The target was the DsrE/DsrF-like family protein from Sulfobacillus thermosulfidooxidans.

Target sequence: MRSALIVLSRFTSEPYSVRGILHMAREMAKHGVNVEVLALSTGIEVFRKNGEYADLFGPLLRELQGLGIRLAACTNAMKTAELTKDDMFPADLYVIGGQEVIARSRYGYQILTF

Starting minibinder sequence: NDEIEKVMKEMEELFGKIVSNAEDSADLYDNFIEEIKKEAEKPDSNSSKIVRFLRFIARLLKIFLKFIS

Structure prediction before any mutation:
């Protein structure tokens, strides 16, 4: 089983780059890849419910979850951004981001950082 | 623009390989074409920004191809 951890490590003013990454994740999952998307650092903004581009990302994030893609949010990134779970699109996992990267790497996940 | 044409040719070659390995991947190409159009429509768009975005999309296609081949 092929497995990938997609790490969103930076939020940019380029929302279509983020959409591109999420579209790739969707296609990977449709082709039997076990996918997790982890938002950490300023990338946590991708998961913000009422963020600048929430209307652009929310429907796609929901679709990804429907395909079995796990959405993981870094709790330290949330704390730094002063975000609670109520501010977030409901992620499947709330983790310390660095620990999650190490854990997935130990399970043979390919780590893809953006 | 000469650089844009160069990157577009690379993307078409990558997509050809993807279709050869996974015929049901046509939606990914269409989605990427839409993202490219949206990027190009931005008021502050210029050829340098478009080239950078196209190279980013080509990187995504390479990653995807690695997983399906």
């Amino acid at each position: 089983m092929r497995s990938a951890l997609i790490v969103l490590s930076r939020f940019t003013s380029e929302p279509y780059s983020v959409r591109g990454i999420l579209h790739m994740a969707r296609e990977m999952a449709k082709h039997g890849v076990n996918v997790e998307v982890l938002a950490l650092s300023t990338g946590i903004e991708v998961f913000r419910k009422n963020g600048e581009y929430a209307d652009l990302f929310g429907p796609l994030l929901r679709e990804l979850q429907g395909l079995g893609i796990r959405l993981a949010a870094c709790t330290n990134a949330m704390k730094t951004a002063e975000l609670t779970k109520d501010d977030m699109f409901p992620a499947d996992l709330y983790v310390i981001g660095g620990q999650e990267v190490i854990a997935r790497s130990r399970y043979g996940y390919q780590i893809l950082t953006f | 623009n000469d650089e844009i044409e160069k990157v577009m040719k690379e993307m078409e070659e990558l997509f050809g390989k993807i279709v050869s390995n996974a015929e049901d991947s046509a939606d990914l190409y269409d989605n990427f074409i839409e993202e490219i159009k949206k990027e190009a429509e931005k008021p502050d768009s210029n050829s340098s920004k478009i080239v950078r975005f196209l190279r980013f999309i080509a990187r995504l296609l390479k990653i995807f191809l690695k997983f399906i081949s």

Nothing was measured experimentally: all structures and effects on binding are computational predictions.

## Variant 1: F56M

F56M lowered predicted affinity relative to the template, the best design so far and at this point the starting binder. In the binder's third helix, F56 had packed against target S17, I21 and F114. Methionine reached only F114, suggesting that a slender, flexible chain covered this patch less well than a flat ring.

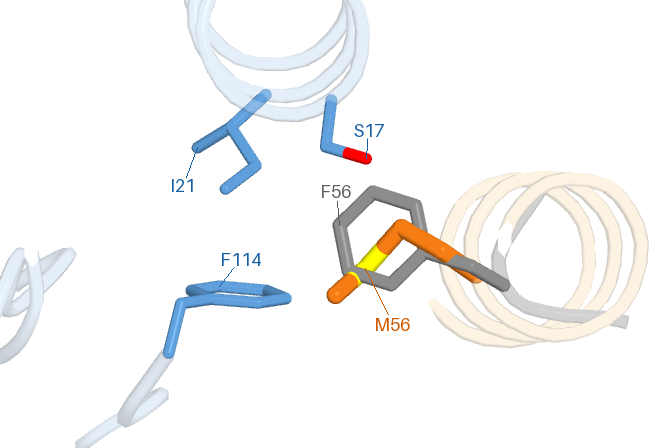
F56M beside target S17, I21 and F114, with the old side chain in gray, the new one in orange and target residues in blue. Throughout, dashed lines are the polar contacts of just the one model drawn; the text follows the consensus of the predictions, so the two can differ.

## Variant 2: F56L

Modeling suggested that F56L greatly loosened binding compared with the template. The phenylalanine contacts with target S17, I21 and F114 gave way to a complex that could not be placed reliably. Leucine is nonpolar but shorter and branched, so hydrophobicity alone was apparently insufficient here.

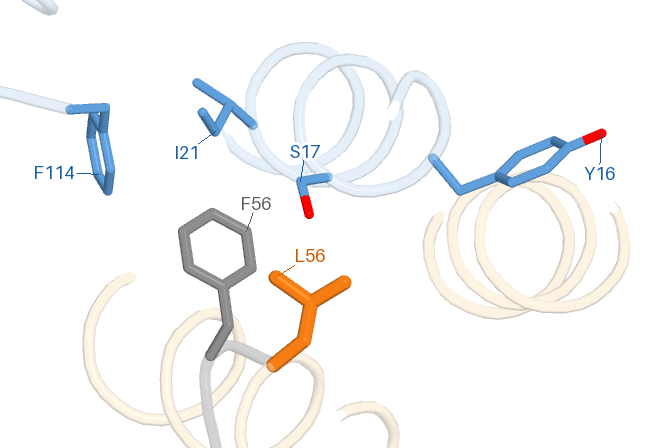
F56L laid onto the template's pose, with target Y16, S17, I21 and F114.

## Variant 3: I63R

The predicted grip of the I63R variant on the target loosened sharply. I63, also in the third helix, had rested against target M24, L112 and F114, and with arginine no dependable binding arrangement emerged. A long, charged side chain was probably hard to accommodate among three nonpolar partners.

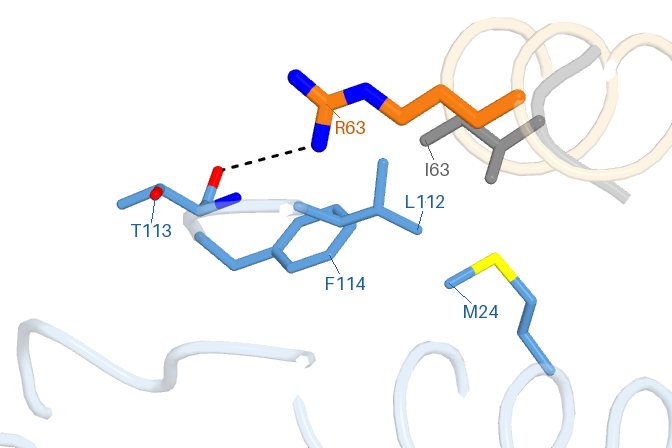
I63R with target M24, L112, T113 and F114.

## Variant 4: F56W

The computed consequence of F56W was much weaker binding. Tryptophan kept all of phenylalanine's partners, target S17, I21 and F114, and added a hydrogen bond to the S17 backbone, so the contacts did not explain the loss. Taken with the methionine and leucine variants, the result suggested a preference for the particular size and shape of phenylalanine.

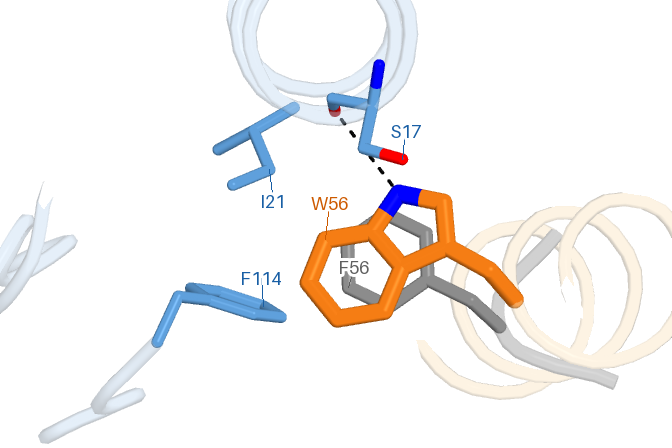
F56W with target S17, I21 and F114.

## Variant 5: L60S

The modeled interaction of the L60S variant lost much of the template's strength. L60 had extended from the third helix to target G20, I21, M24 and F114, whereas the serine variant had no well-defined bound position. A small polar side chain probably left this hydrophobic surface poorly covered.

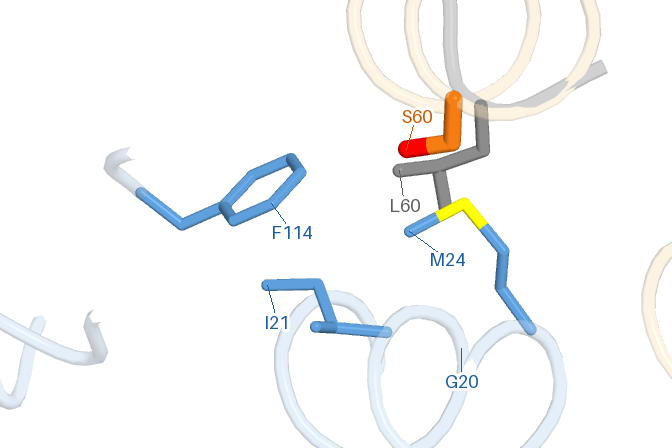
L60S with target G20, I21, M24 and F114.

## Variant 6: K38P

The K38P mutant was expected to bind less avidly than the template. K38, in the second helix, had leaned on target Y16, but proline made no lasting contact. Binder S25 gained a hydrogen bond to target E27, while binder E35 and F53 stopped packing on target H23 and S17, respectively, and binder R59 lost its hydrogen bond to the target T113 backbone. Proline lacks the amide hydrogen used in helical bonding, and a distorted helix could account for these scattered changes.

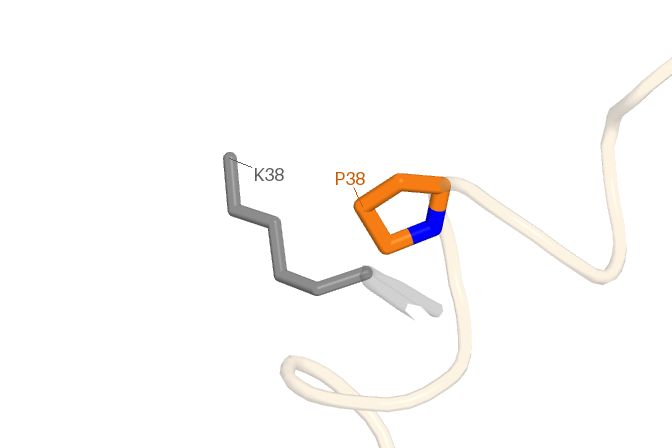
K38P with the old binder laid onto the new pose and no target residue near enough to draw.

## Variant 7: I63L

I63L reduced the binder's predicted affinity. Leucine still touched target M24 and F114 but lost isoleucine's contact with L112. Because the two side chains are isomers, the difference probably lay in where they branch, with isoleucine better shaped to meet all three partners.

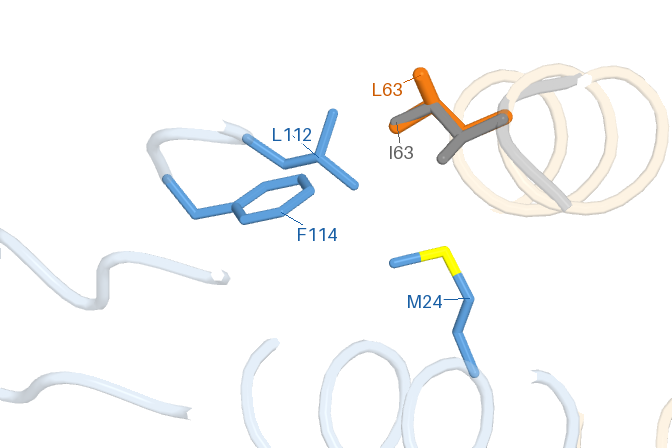
I63L with target M24, L112 and F114.

## Variant 8: L60Y

The model indicated that L60Y left binding far looser than the template's. Leucine had fitted against target G20, I21, M24 and F114, but tyrosine yielded no trustworthy complex. Its bulky ring may have crowded the site. Together with the serine result, this pointed to a need for a medium-sized nonpolar residue.

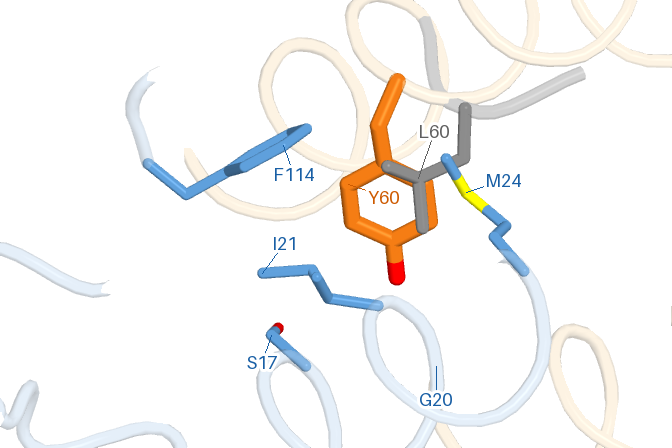
L60Y with target S17, G20, I21, M24 and F114.

## Variant 9: F32W

The computed hold of the F32W variant on the target slackened greatly. F32, in the second helix, had lain over target G20, and the tryptophan variant could not be positioned with confidence. Having no side chain, glycine lets a ring approach a helix closely, but that space may have been too small for an indole.

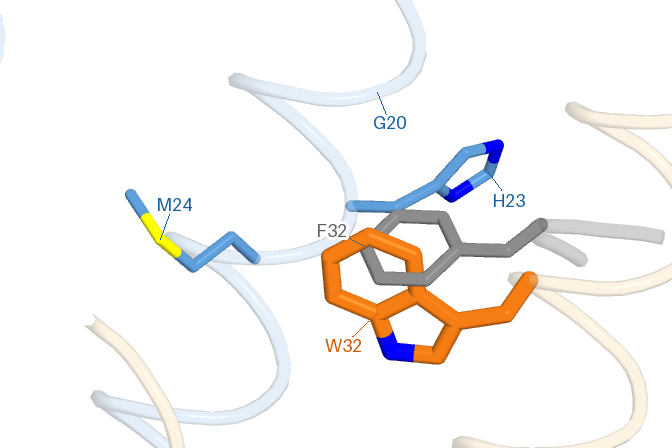
F32W laid onto the template's pose, with target G20, H23 and M24.

## Variant 10: D27R

The predicted consequence of D27R was severely weakened binding. Binder D27, in the second helix, had only grazed target E27, and arginine gave no reliable bound arrangement. Placing a positive charge near a glutamate might have seemed favorable, and the faint original contact did not explain so large a loss.

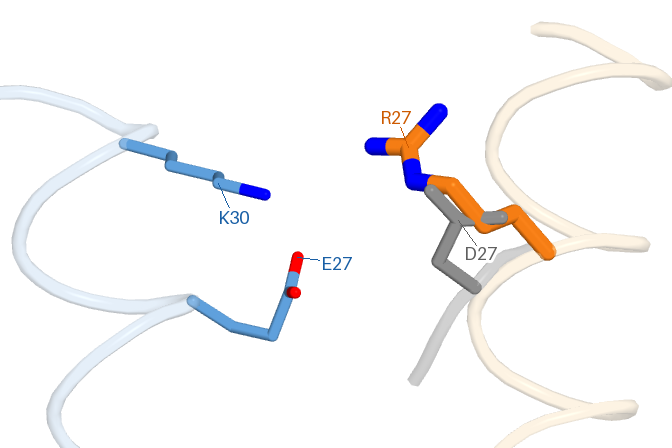
D27R with target E27 and K30.

## Variant 11: R59N

The interaction of the R59N variant kept roughly the template's predicted strength. R59, in the third helix, had hydrogen-bonded to the backbone of target T113 and packed on F114, while the shorter asparagine made no persistent contact. Those interactions apparently contributed little on balance. With no gain, the template retained R59.

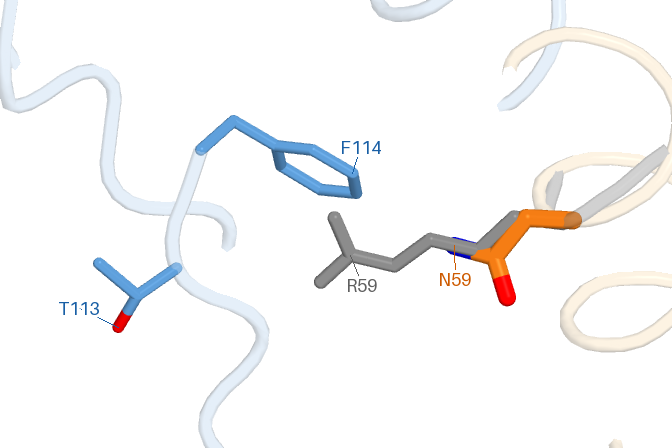
R59N with target T113 and F114.

## Variant 12: E35D

The E35D mutant was predicted to bind more avidly than the template. In the second helix, E35 had formed a salt bridge with target R19 and a hydrogen bond with H23, and had packed on Y16 and H23. Aspartate preserved both polar interactions but gave up the packing. The shorter chain may have held its carboxylate in place at a lower cost in flexibility, although the contacts alone did not establish this. E35D was carried forward in the new template.

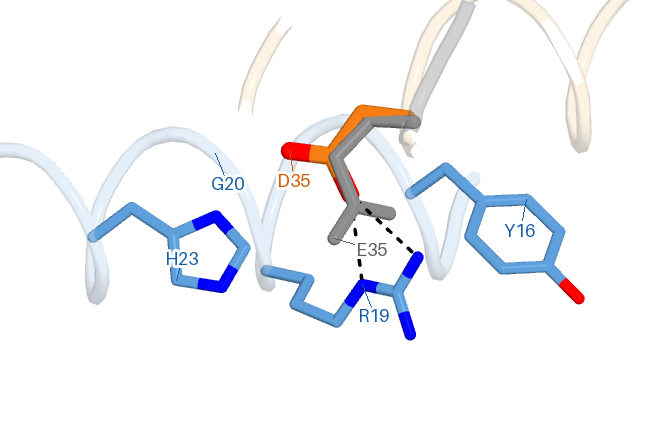
E35D with target Y16, R19, G20 and H23.

## Variant 13: E39H

E39H cut predicted affinity steeply relative to the new template. E39, in the second helix, had just brushed target Y16, and with histidine the binding geometry became uncertain. So light a contact offered little explanation, though losing a negative charge on the helix facing target R19 may have mattered.

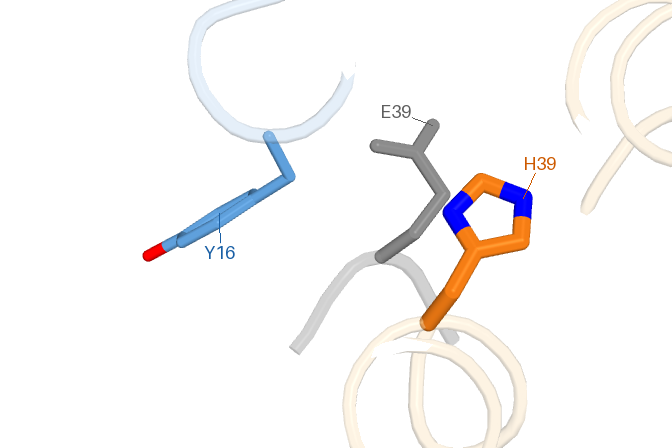
E39H laid onto the template's pose, with target Y16.

## Variant 14: N31Y

The modeled complex suggested that N31Y left binding essentially unchanged. Binder N31, in the second helix, had packed on target H23, and tyrosine extended this contact to R26. Meanwhile, binder D35 gained packing on target Y16 but lost its hydrogen bond to H23. The gains and the loss may have canceled, and the substitution was not kept.

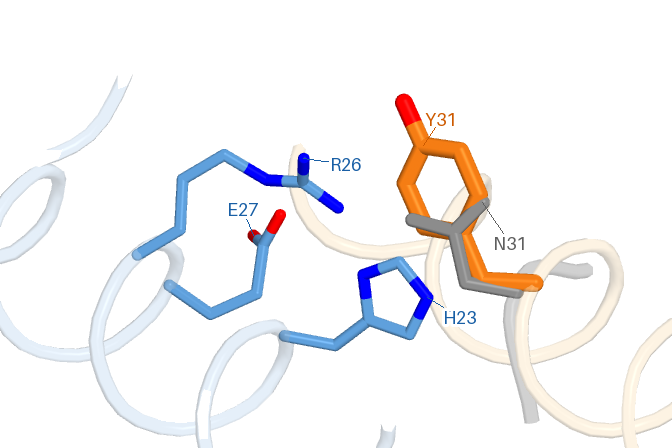
N31Y with target H23, R26 and E27.

## Variant 15: I63L

The predicted grip of the I63L variant, now built on the template containing D35, loosened. Leucine again kept target M24 and F114 while missing L112, and binder R59 lost its hydrogen bond to the target T113 backbone. Since R59N had shed that bond with little effect, the recurring loss of L112 was the likelier cause.

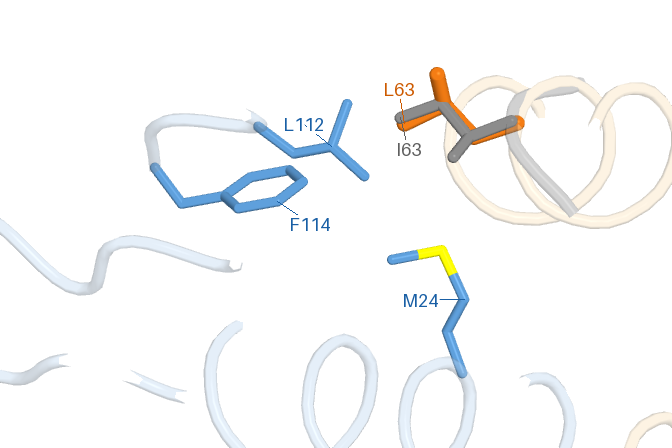
I63L on the D35 template, with target M24, L112 and F114.

## Variant 16: F67L

The modeled consequence of F67L was weakened binding. Near the end of the third helix, F67 had packed against target R2, A4, M28, V33, Q110 and L112. Leucine retained only the M28 packing, alongside a backbone hydrogen bond to R2. Hydrogen bonds from binder D35 to target H23 and from binder K42 to the target S13 backbone also disappeared. The smaller side chain probably underfilled this broad pocket between the target's helix and strands.

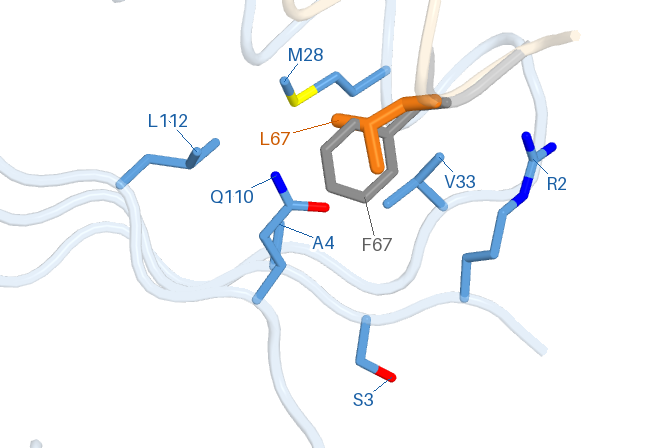
F67L with target R2, S3, A4, M28, V33, Q110 and L112.

## Variant 17: I68W

The computed interaction of the I68W variant fell far below the template's in strength. I68, at the tip of the third helix, had rested on target H31, whereas tryptophan produced no convincing bound arrangement. Binder A22, D24 and F64 also approached that histidine, so there may have been little room for a large ring.

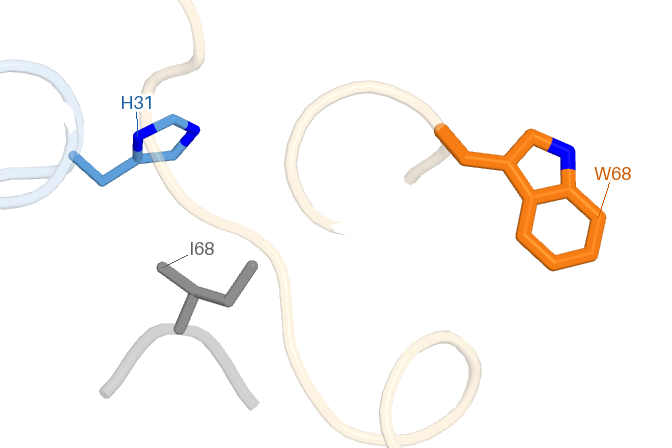
I68W laid onto the template's pose, with target H31.

## Variant 18: I63W

The I63W mutant was expected to bind far less avidly than the template. Tryptophan touched target L112 but lost isoleucine's contacts with M24 and F114, and new packing of binder D35 on target Y16 did not compensate. Alongside the arginine and leucine variants, this suggested that the site called for a compact nonpolar shape able to meet all three partners at once.

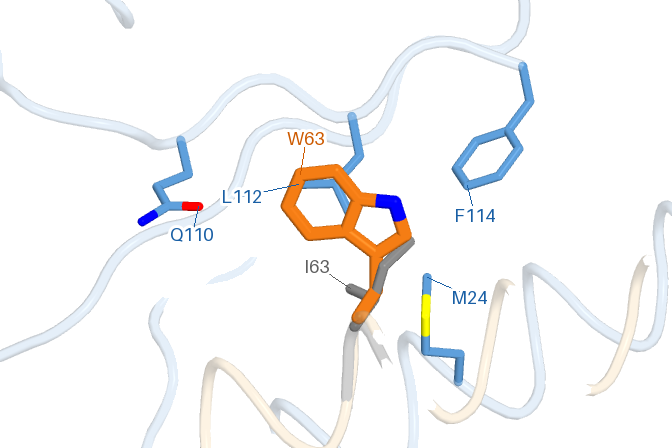
I63W with target M24, Q110, L112 and F114.

## Variant 19: K38D

K38D raised predicted affinity over the template. Like lysine, aspartate packed on target Y16, but it also formed a salt bridge with R19, joining binder D35 one helical turn away. Replacing a positive charge with a negative one near that arginine probably outweighed the loss of the hydrogen bond between binder K42 and the target S13 backbone. The substitution was kept.

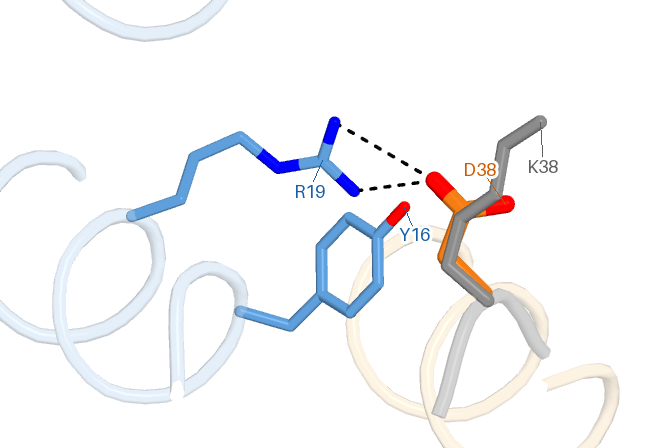
K38D with target Y16 and R19.

## What the target favored

The best design combined E35D and K38D and was predicted to bind far better than the starting binder, with a confidently modeled interface.

Final sequence: NDEIEKVMKEMEELFGKIVSNAEDSADLYDNFIEDIKDEAEKPDSNSSKIVRFLRFIARLLKIFLKFIS

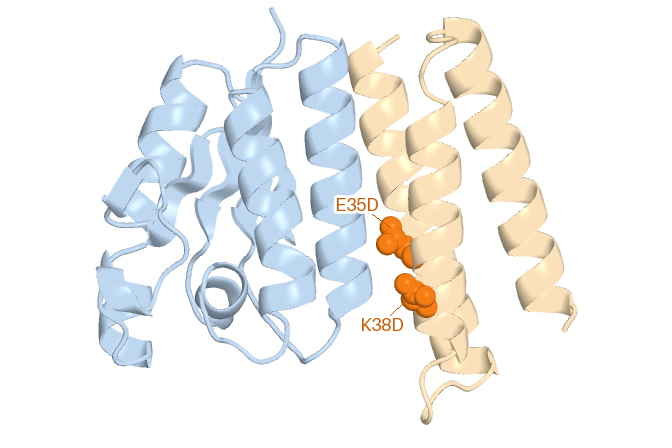
The final complex, with the target in pale blue, the binder in pale orange and the side chains changed by E35D and K38D as orange spheres.

The predictions favored a closely fitted hydrophobic face on the binder's third helix. This meant phenylalanine at 56 against target S17, I21 and F114, leucine at 60 over G20, I21, M24 and F114, and isoleucine at 63 bridging M24, L112 and F114. Phenylalanine at 67 filled the pocket around target M28, and isoleucine at 68 rested on H31. Binder F53 and F64 extended this face but were never varied.

On the second helix, the predictions favored phenylalanine at 32 over target G20 and short acidic side chains at 35 and 38, both paired with target R19. Binder positions 31 and 59 each tolerated the one alternative tried.

The changes to avoid, by these predictions, were larger rings at binder positions 32, 56, 60, 63 and 68, smaller or reshaped side chains at 56, 60, 63 and 67, a positive charge at 63 and proline at 38. Replacing binder D27 with arginine or E39 with histidine was also strongly disfavored, even though both acidic residues made only light contact with the target.